How do you grip a protein surface that is part oily side chain and part exposed backbone? Hydrophobic groups favor burial, but backbone amides and carbonyls need new hydrogen-bond partners once their water is stripped away. That is the problem posed by a site on the large ribosomal subunit protein bL9, from an unclassified member of the Elusimicrobiota.

Target sequence: MKVILFQDIVKIGTAGEVKEVANGFARNYLLPRQIAHLATPANLKRWESEKKNRKIELEQSLEKAKSLASEIQNITLDLYANAGREEHLFGSITAQGIAEALLEKGFSVDKKNIILDAPIKMLGEYQVTLKLHSQVTPSLKVKVLPKSS

Starting design, an 86-residue minibinder: SNAERKAIRLLKEFLSQKGVSADGPDEKTIERIYQLVFQTDQFFDFLFRVFTEEGYSEKEAYELIQQAFHYVINFAEELAKKYLGQ

The site combines target loops, which carry Ile9, Val10, Lys11, Ile12 and Ala22, with a helical stretch presenting Asn23, Gly24, Phe25, Asn28, Tyr29 and Arg33. The binder meets it with helices 2, 3 and 4. All structures and binding effects here are computed, not measured.

Every substitution is in the binder. Each design is built on, and compared with, the best design so far, called the reference. The starting design holds that role until another outranks it.

## Design 1: Glu31Tyr

Problem: Glu31, on binder helix 2, forms a salt bridge with the target's Lys11. What is the predicted effect of Glu31Tyr on binding?

Solution: Negative. The tyrosine packs against Lys11, and the binder's Phe69 loses contact with target Gly24. A ring is probably a poor replacement for a polar partner to the lysine's charged tip.

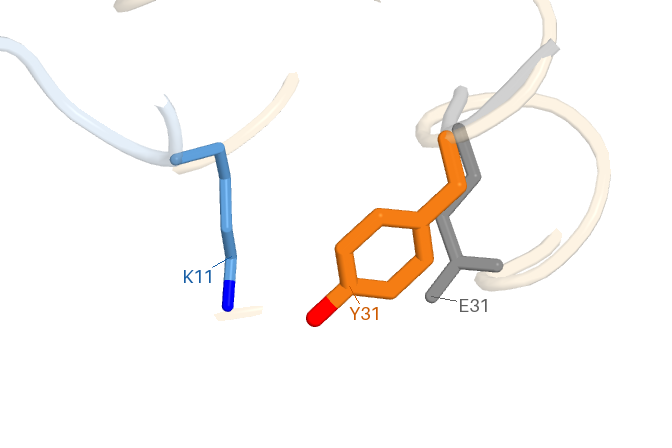
Glu31Tyr beside target Lys11, with the old side chain in gray, the new one in orange and the target in blue. These views use one predicted model apiece and draw its polar contacts as dashes; the text follows the consensus of the predictions, so the two can differ.

## Design 2: Asp41Ser

Problem: Asp41, on helix 3, hydrogen-bonds to the backbone of target Asn23 and Gly24. What is the expected binding outcome of Asp41Ser?

Solution: Probably much diminished binding, and the complex cannot be modelled reliably. A carboxylate suits the free backbone NH groups at the start of a helix, and short, neutral serine likely cannot fill that role.

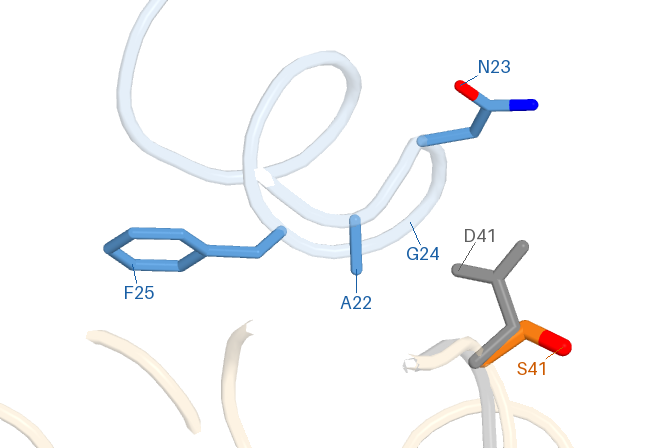
Asp41Ser overlaid on the reference pose, near target Ala22, Asn23, Gly24 and Phe25.

## Design 3: Phe38Tyr and Phe69Leu

Problem: Phe38, on helix 2, rests against target Ile12 and Phe25 and shares a backbone hydrogen bond with Ala22. Phe69, on helix 4, contacts target Gly24, Phe25, Asn28 and Tyr29. Is Phe38Tyr with Phe69Leu predicted to be beneficial, detrimental or neutral?

Solution: Strongly detrimental, with no dependable binding geometry. Adding a hydroxyl to one ring or removing the other ring could each upset hydrophobic packing, and their effects cannot be separated.

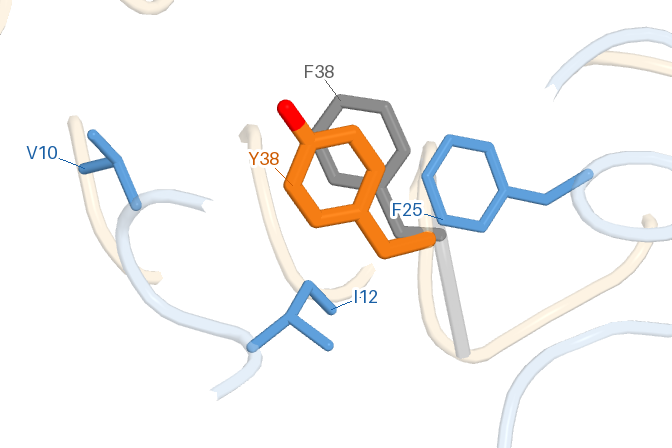
Phe38Tyr with target Val10, Ile12 and Phe25.

## Design 4: Tyr34Trp and Phe69Arg

Problem: Tyr34, on helix 2, lies along target Val10, Lys11 and Ile12 and hydrogen-bonds to the Val10 backbone. Phe69 covers the target helix. Are Tyr34Trp and Phe69Arg together expected to weaken or strengthen binding?

Solution: They weaken predicted binding sharply, leaving the binder's placement uncertain. Either could be responsible: tryptophan is bulkier and lacks the hydroxyl, while arginine brings charge to an aromatic patch.

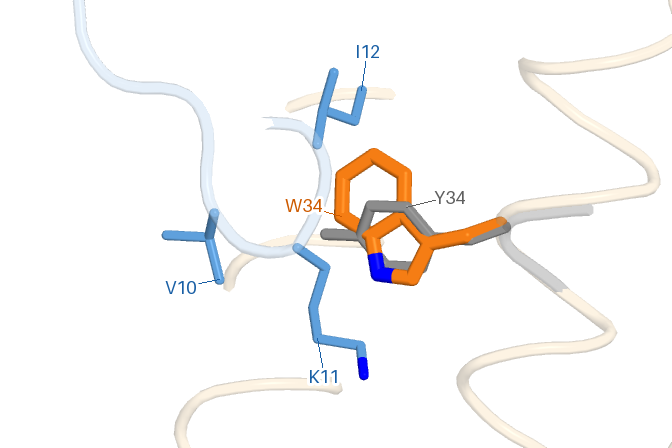
Tyr34Trp overlaid on the reference pose, beside target Val10, Lys11 and Ile12.

## Design 5: Phe69His

Problem: Phe69 counts the target's Phe25 and Tyr29 rings among its neighbors. May we ask whether Phe69His is bad news for predicted binding?

Solution: Yes, very bad news, and no convincing complex emerges. This single substitution shows that position 69 is sensitive in its own right. Histidine keeps a flat ring but is probably too small and polar for this patch.

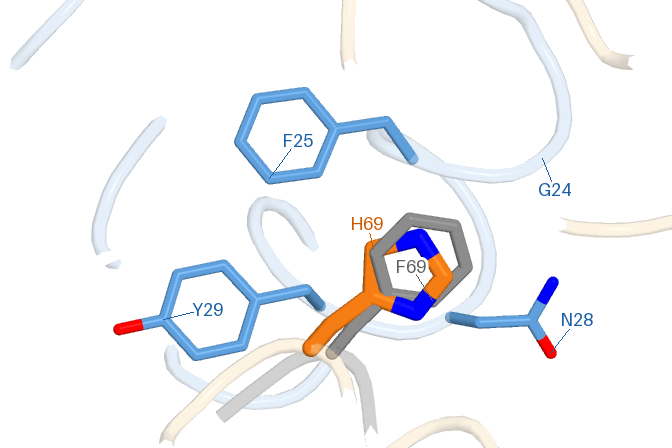
Phe69His with target Gly24, Phe25, Asn28 and Tyr29.

## Design 6: Glu31Trp and Gln39His

Problem: Glu31 pairs with target Lys11, while Gln39, also on helix 2, only grazes target Glu20, Val21 and Ala22. If we make Glu31Trp and Gln39His, do we lose predicted affinity?

Solution: Yes, predicted affinity falls steeply, and the new contacts cannot be trusted. The loss fits the idea that rings suit position 31 poorly, though the histidine may contribute.

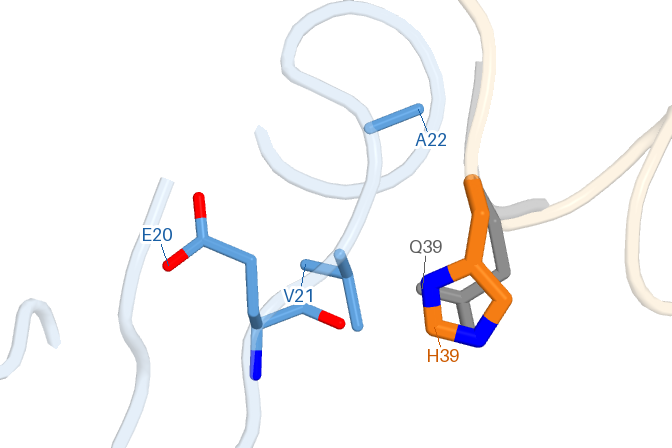
Gln39His overlaid on the reference pose, near target Glu20, Val21 and Ala22.

## Design 7: Gln39Arg and Asp41Asn

Problem: Gln39 skims the target around Val21, and Asp41 holds the backbone of target Asn23 and Gly24. How do Gln39Arg and Asp41Asn affect computed binding?

Solution: Negatively, with no reliable arrangement of the two chains. Asparagine keeps aspartate's shape without its charge, which hints that the charge matters, but the arginine could also be responsible.

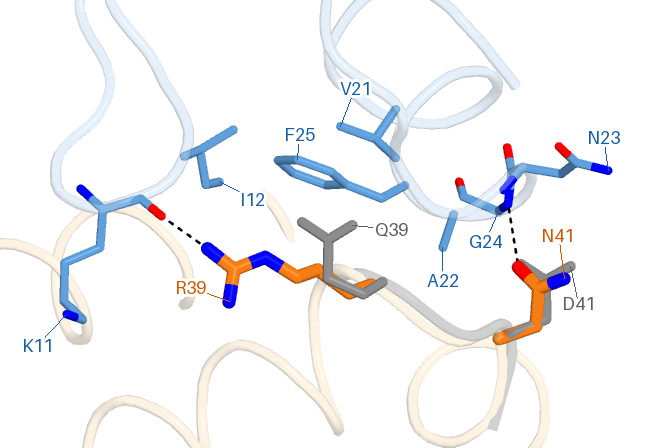
Gln39Arg and Asp41Asn with target Lys11, Ile12 and Val21 through Phe25.

## Design 8: Asn74Gln and Ala76Leu

Problem: Asn74 and Ala76, on helix 4, make no consistent contact with the target. What binding outcome should we expect from Asn74Gln with Ala76Leu?

Solution: Probably unchanged binding, so neither is kept. The new side chains also stay off the target, which likely explains the tie. Elsewhere, binder Ile73 gains contact with target Phe25, while binder Tyr34 and Phe69 let go of target Val10 and Gly24, respectively.

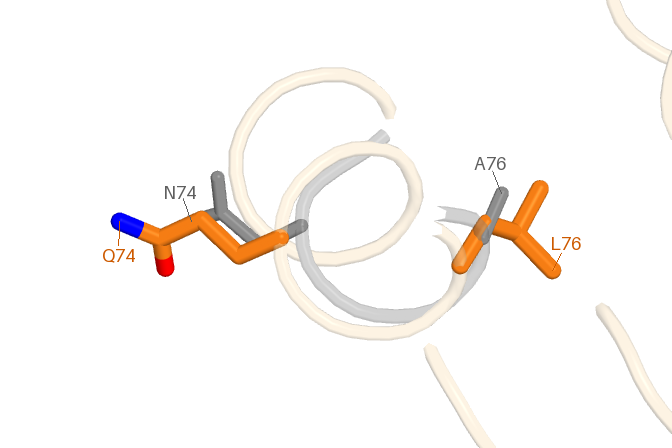
Asn74Gln and Ala76Leu, with no target residue close enough to draw.

## Design 9: Phe44Asn

Problem: Phe44, on helix 3, sits against target Gly24 and Asn28. Which label fits the prediction for Phe44Asn: beneficial, detrimental or neutral?

Solution: Beneficial, and this becomes the reference. Asn44 still touches Gly24 and now hydrogen-bonds to Asn28, whose amide probably prefers a polar partner to a phenyl ring. Meanwhile, binder His70 gains a hydrogen bond to target Arg33, and binder Phe69 gives up its contacts with Gly24 and Asn28.

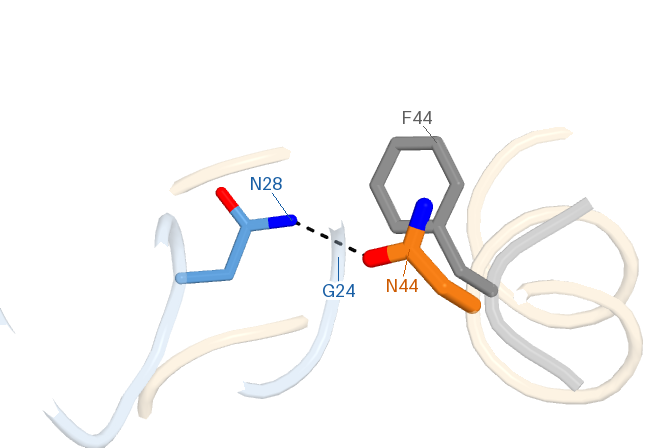
Phe44Asn with target Gly24 and Asn28.

## Design 10: Gln39Met

Problem: Gln39 has only glancing contact with target Glu20, Val21 and Ala22. Does Gln39Met weaken or strengthen modelled binding?

Solution: Neither; it holds steady, and the reference stays. Methionine reaches target Ile12 and Val21, and binder Asp41 adds packing against target Asn23. The contacts do not explain why this earns nothing.

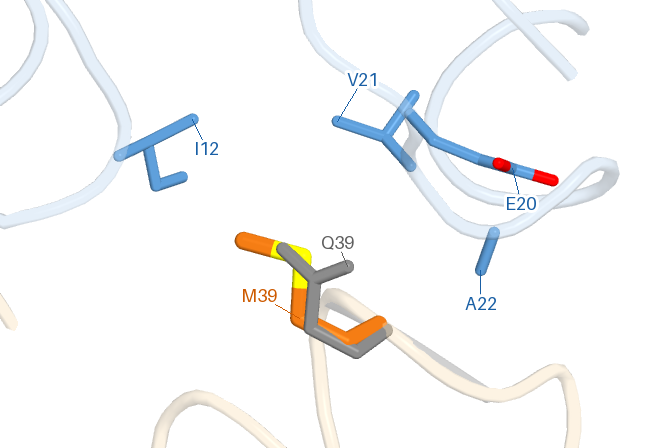
Gln39Met with target Ile12, Glu20, Val21 and Ala22.

## Design 11: Tyr34Leu

Problem: Tyr34 both covers the target's Val10 to Ile12 loop and hydrogen-bonds to its backbone. Might Tyr34Leu be bad news for predicted binding?

Solution: Yes, very bad news, and the binder finds no well-defined position. Hydrophobicity alone seems insufficient here, since leucine offers neither the broad ring nor the hydroxyl.

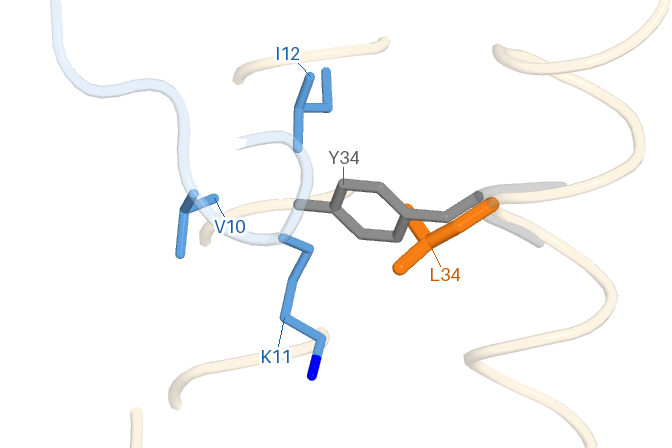
Tyr34Leu with target Val10, Lys11 and Ile12.

## Design 12: Gln66Gly

Problem: Gln66, on helix 4, leans on target Asn28. If we make Gln66Gly, do we lose predicted affinity?

Solution: No, predicted affinity rises greatly, and Gly66 joins Asn44 in the reference. Glycine only brushes target Asn28, Tyr29 and Arg33, and binder His70 loses its hydrogen bond to Arg33, so the contacts do not explain the gain. Perhaps removing the side chain relieves crowding between the two helices.

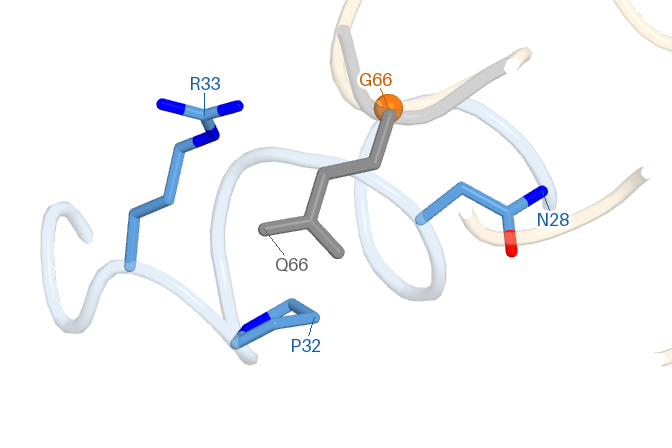
Gln66Gly with target Asn28, Pro32 and Arg33.

## Design 13: Glu31Asn and Ile73Leu

Problem: Glu31 makes its salt bridge to target Lys11, and Ile73, on helix 4, touches target Ile9 and Tyr29. What is the predicted effect of Glu31Asn with Ile73Leu?

Solution: Positive, and both are carried forward. Asn31 hydrogen-bonds to Lys11, suggesting that a neutral polar partner can stand in for the salt bridge. Leu73 keeps the same neighbors and may fit them better, but neither substitution can be credited alone.

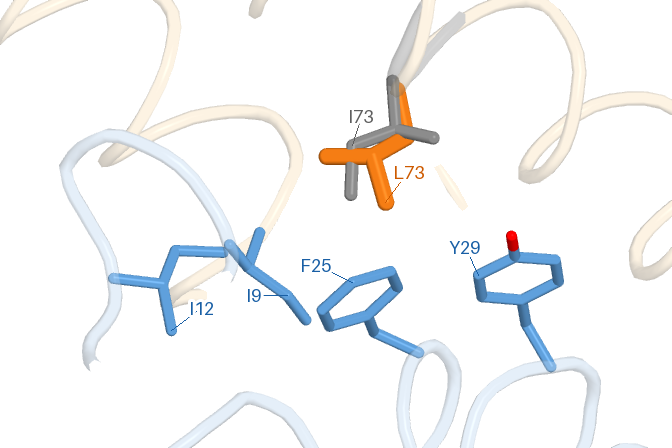
Ile73Leu with target Ile9, Ile12, Phe25 and Tyr29.

## Design 14: Asp41Leu and Phe69Tyr

Problem: Asp41 bonds to the backbone of target Asn23 and Gly24, and Phe69 now rests on target Phe25 and Tyr29. What is the expected outcome of Asp41Leu with Phe69Tyr?

Solution: Probably greatly diminished binding, with no trustworthy model of the complex. Leucine's side chain cannot accept hydrogen bonds, and tyrosine may bury an unpaired hydroxyl. Both positions are sensitive on their own, so either could account for the loss.

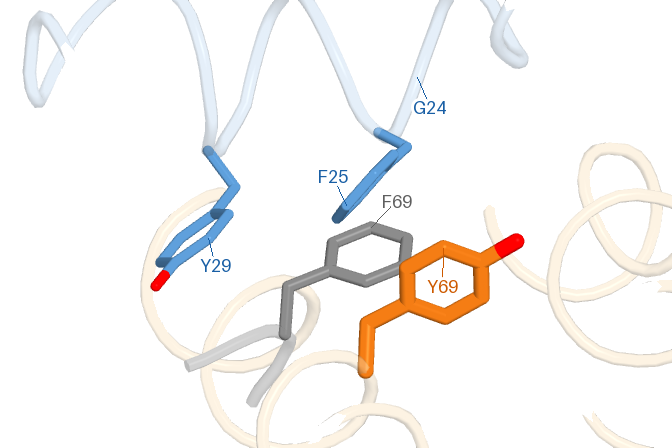
Phe69Tyr overlaid on the reference pose, near target Gly24, Phe25 and Tyr29.

## Design 15: Gln39Phe

Problem: Gln39 still sits just within reach of target Glu20, Val21 and Ala22. Is Gln39Phe computed to be beneficial, detrimental or neutral?

Solution: Neutral, so glutamine stays. The ring settles against target Ile12, Glu20 and Val21, and binder Tyr62 picks up target Asn28. As with methionine, extra packing here appears to add little.

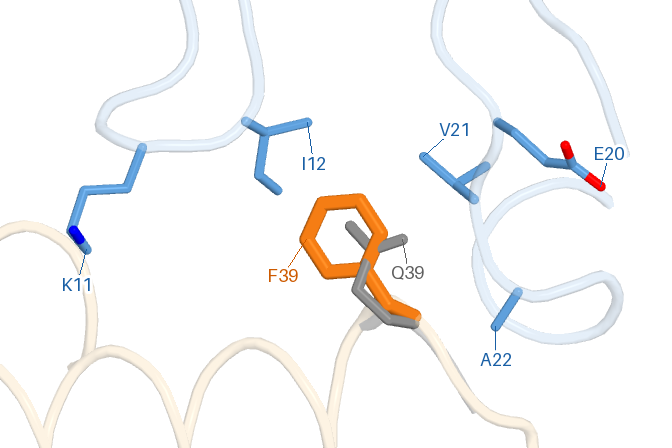
Gln39Phe with target Lys11, Ile12, Glu20, Val21 and Ala22.

## Design 16: Gln86Tyr

Problem: Gln86, in the loop that ends the binder, lightly touches target Val10 and Lys11. Does Gln86Tyr weaken or strengthen predicted binding?

Solution: Neither, and the reference is unchanged. Tyrosine packs against both residues, but the cost of pinning down a mobile chain end may cancel the benefit.

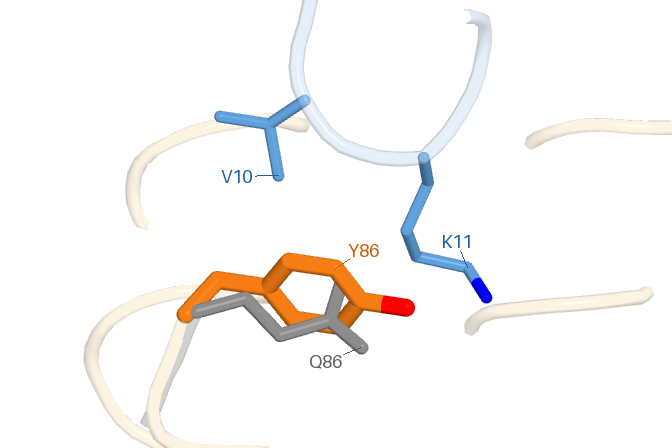
Gln86Tyr with target Val10 and Lys11.

## Design 17: Phe38Leu and Leu84Tyr

Problem: Phe38 contacts target Ile12, Phe25 and the Ala22 backbone, while Leu84, on helix 4, touches target Lys11. Would Phe38Leu with Leu84Tyr be bad news for predicted binding?

Solution: Yes, it is bad news. Leu38 keeps the same partners, but Tyr84 has no stable hold on the target. Binder Ile30 loses target Lys11, and binder Tyr34 loses target Ile12 and its hydrogen bond to Val10. This looser grip on the loop probably outweighs new contacts from binder Tyr62 and Leu73 to target Asn28 and Phe25, respectively. Either substitution could be the cause.

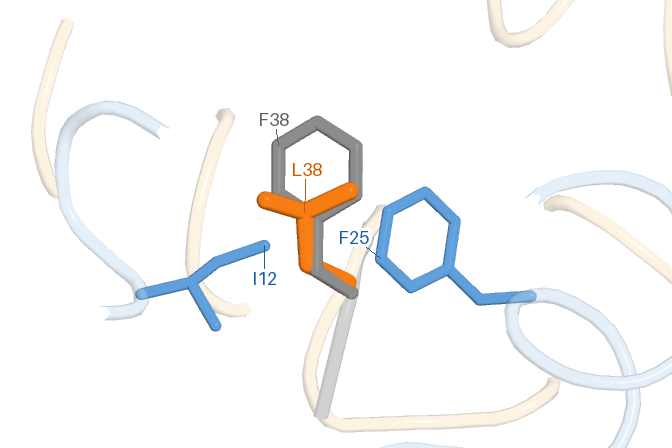
Phe38Leu with target Ile12 and Phe25.

## What this target wants

The best overall is design 13, which carries Glu31Asn, Phe44Asn, Gln66Gly and Ile73Leu. It is predicted to bind far better than the starting design, and its interface is modelled with confidence.

Final sequence: SNAERKAIRLLKEFLSQKGVSADGPDEKTINRIYQLVFQTDQFNDFLFRVFTEEGYSEKEAYELIGQAFHYVLNFAEELAKKYLGQ

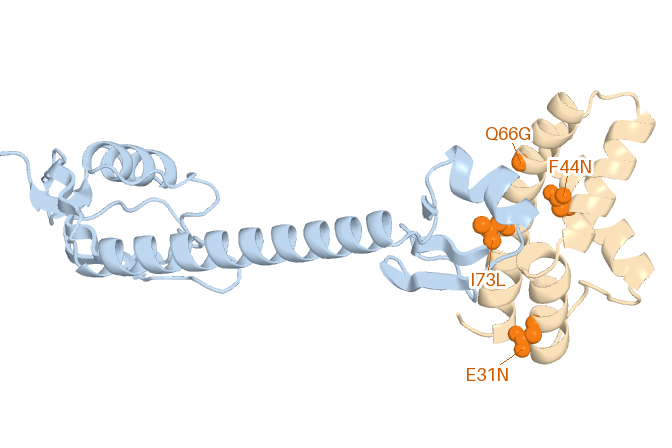
The final complex, with the target in pale blue, the binder in pale orange and the side chains that differ from the start as orange spheres.

The predictions favor a binder that satisfies the target's exposed backbone: Asp41 at target Asn23 and Gly24, and Tyr34, accompanied by Glu77, at target Val10. They also favor a hydrophobic center, with binder Phe38, Phe69 and Leu73 covering target Ile9, Ile12, Phe25 and Tyr29.

Around that center, they favor small or polar residues: asparagine at binder position 44 to pair with target Asn28, glycine at 66, and a polar, nonaromatic partner for target Lys11 at 31. Extra packing from positions 39 and 86 brings no predicted gain. The changes to avoid are a ring at 31, loss of the tyrosine at 34 or the carboxylate at 41, and a smaller or more polar side chain at 69.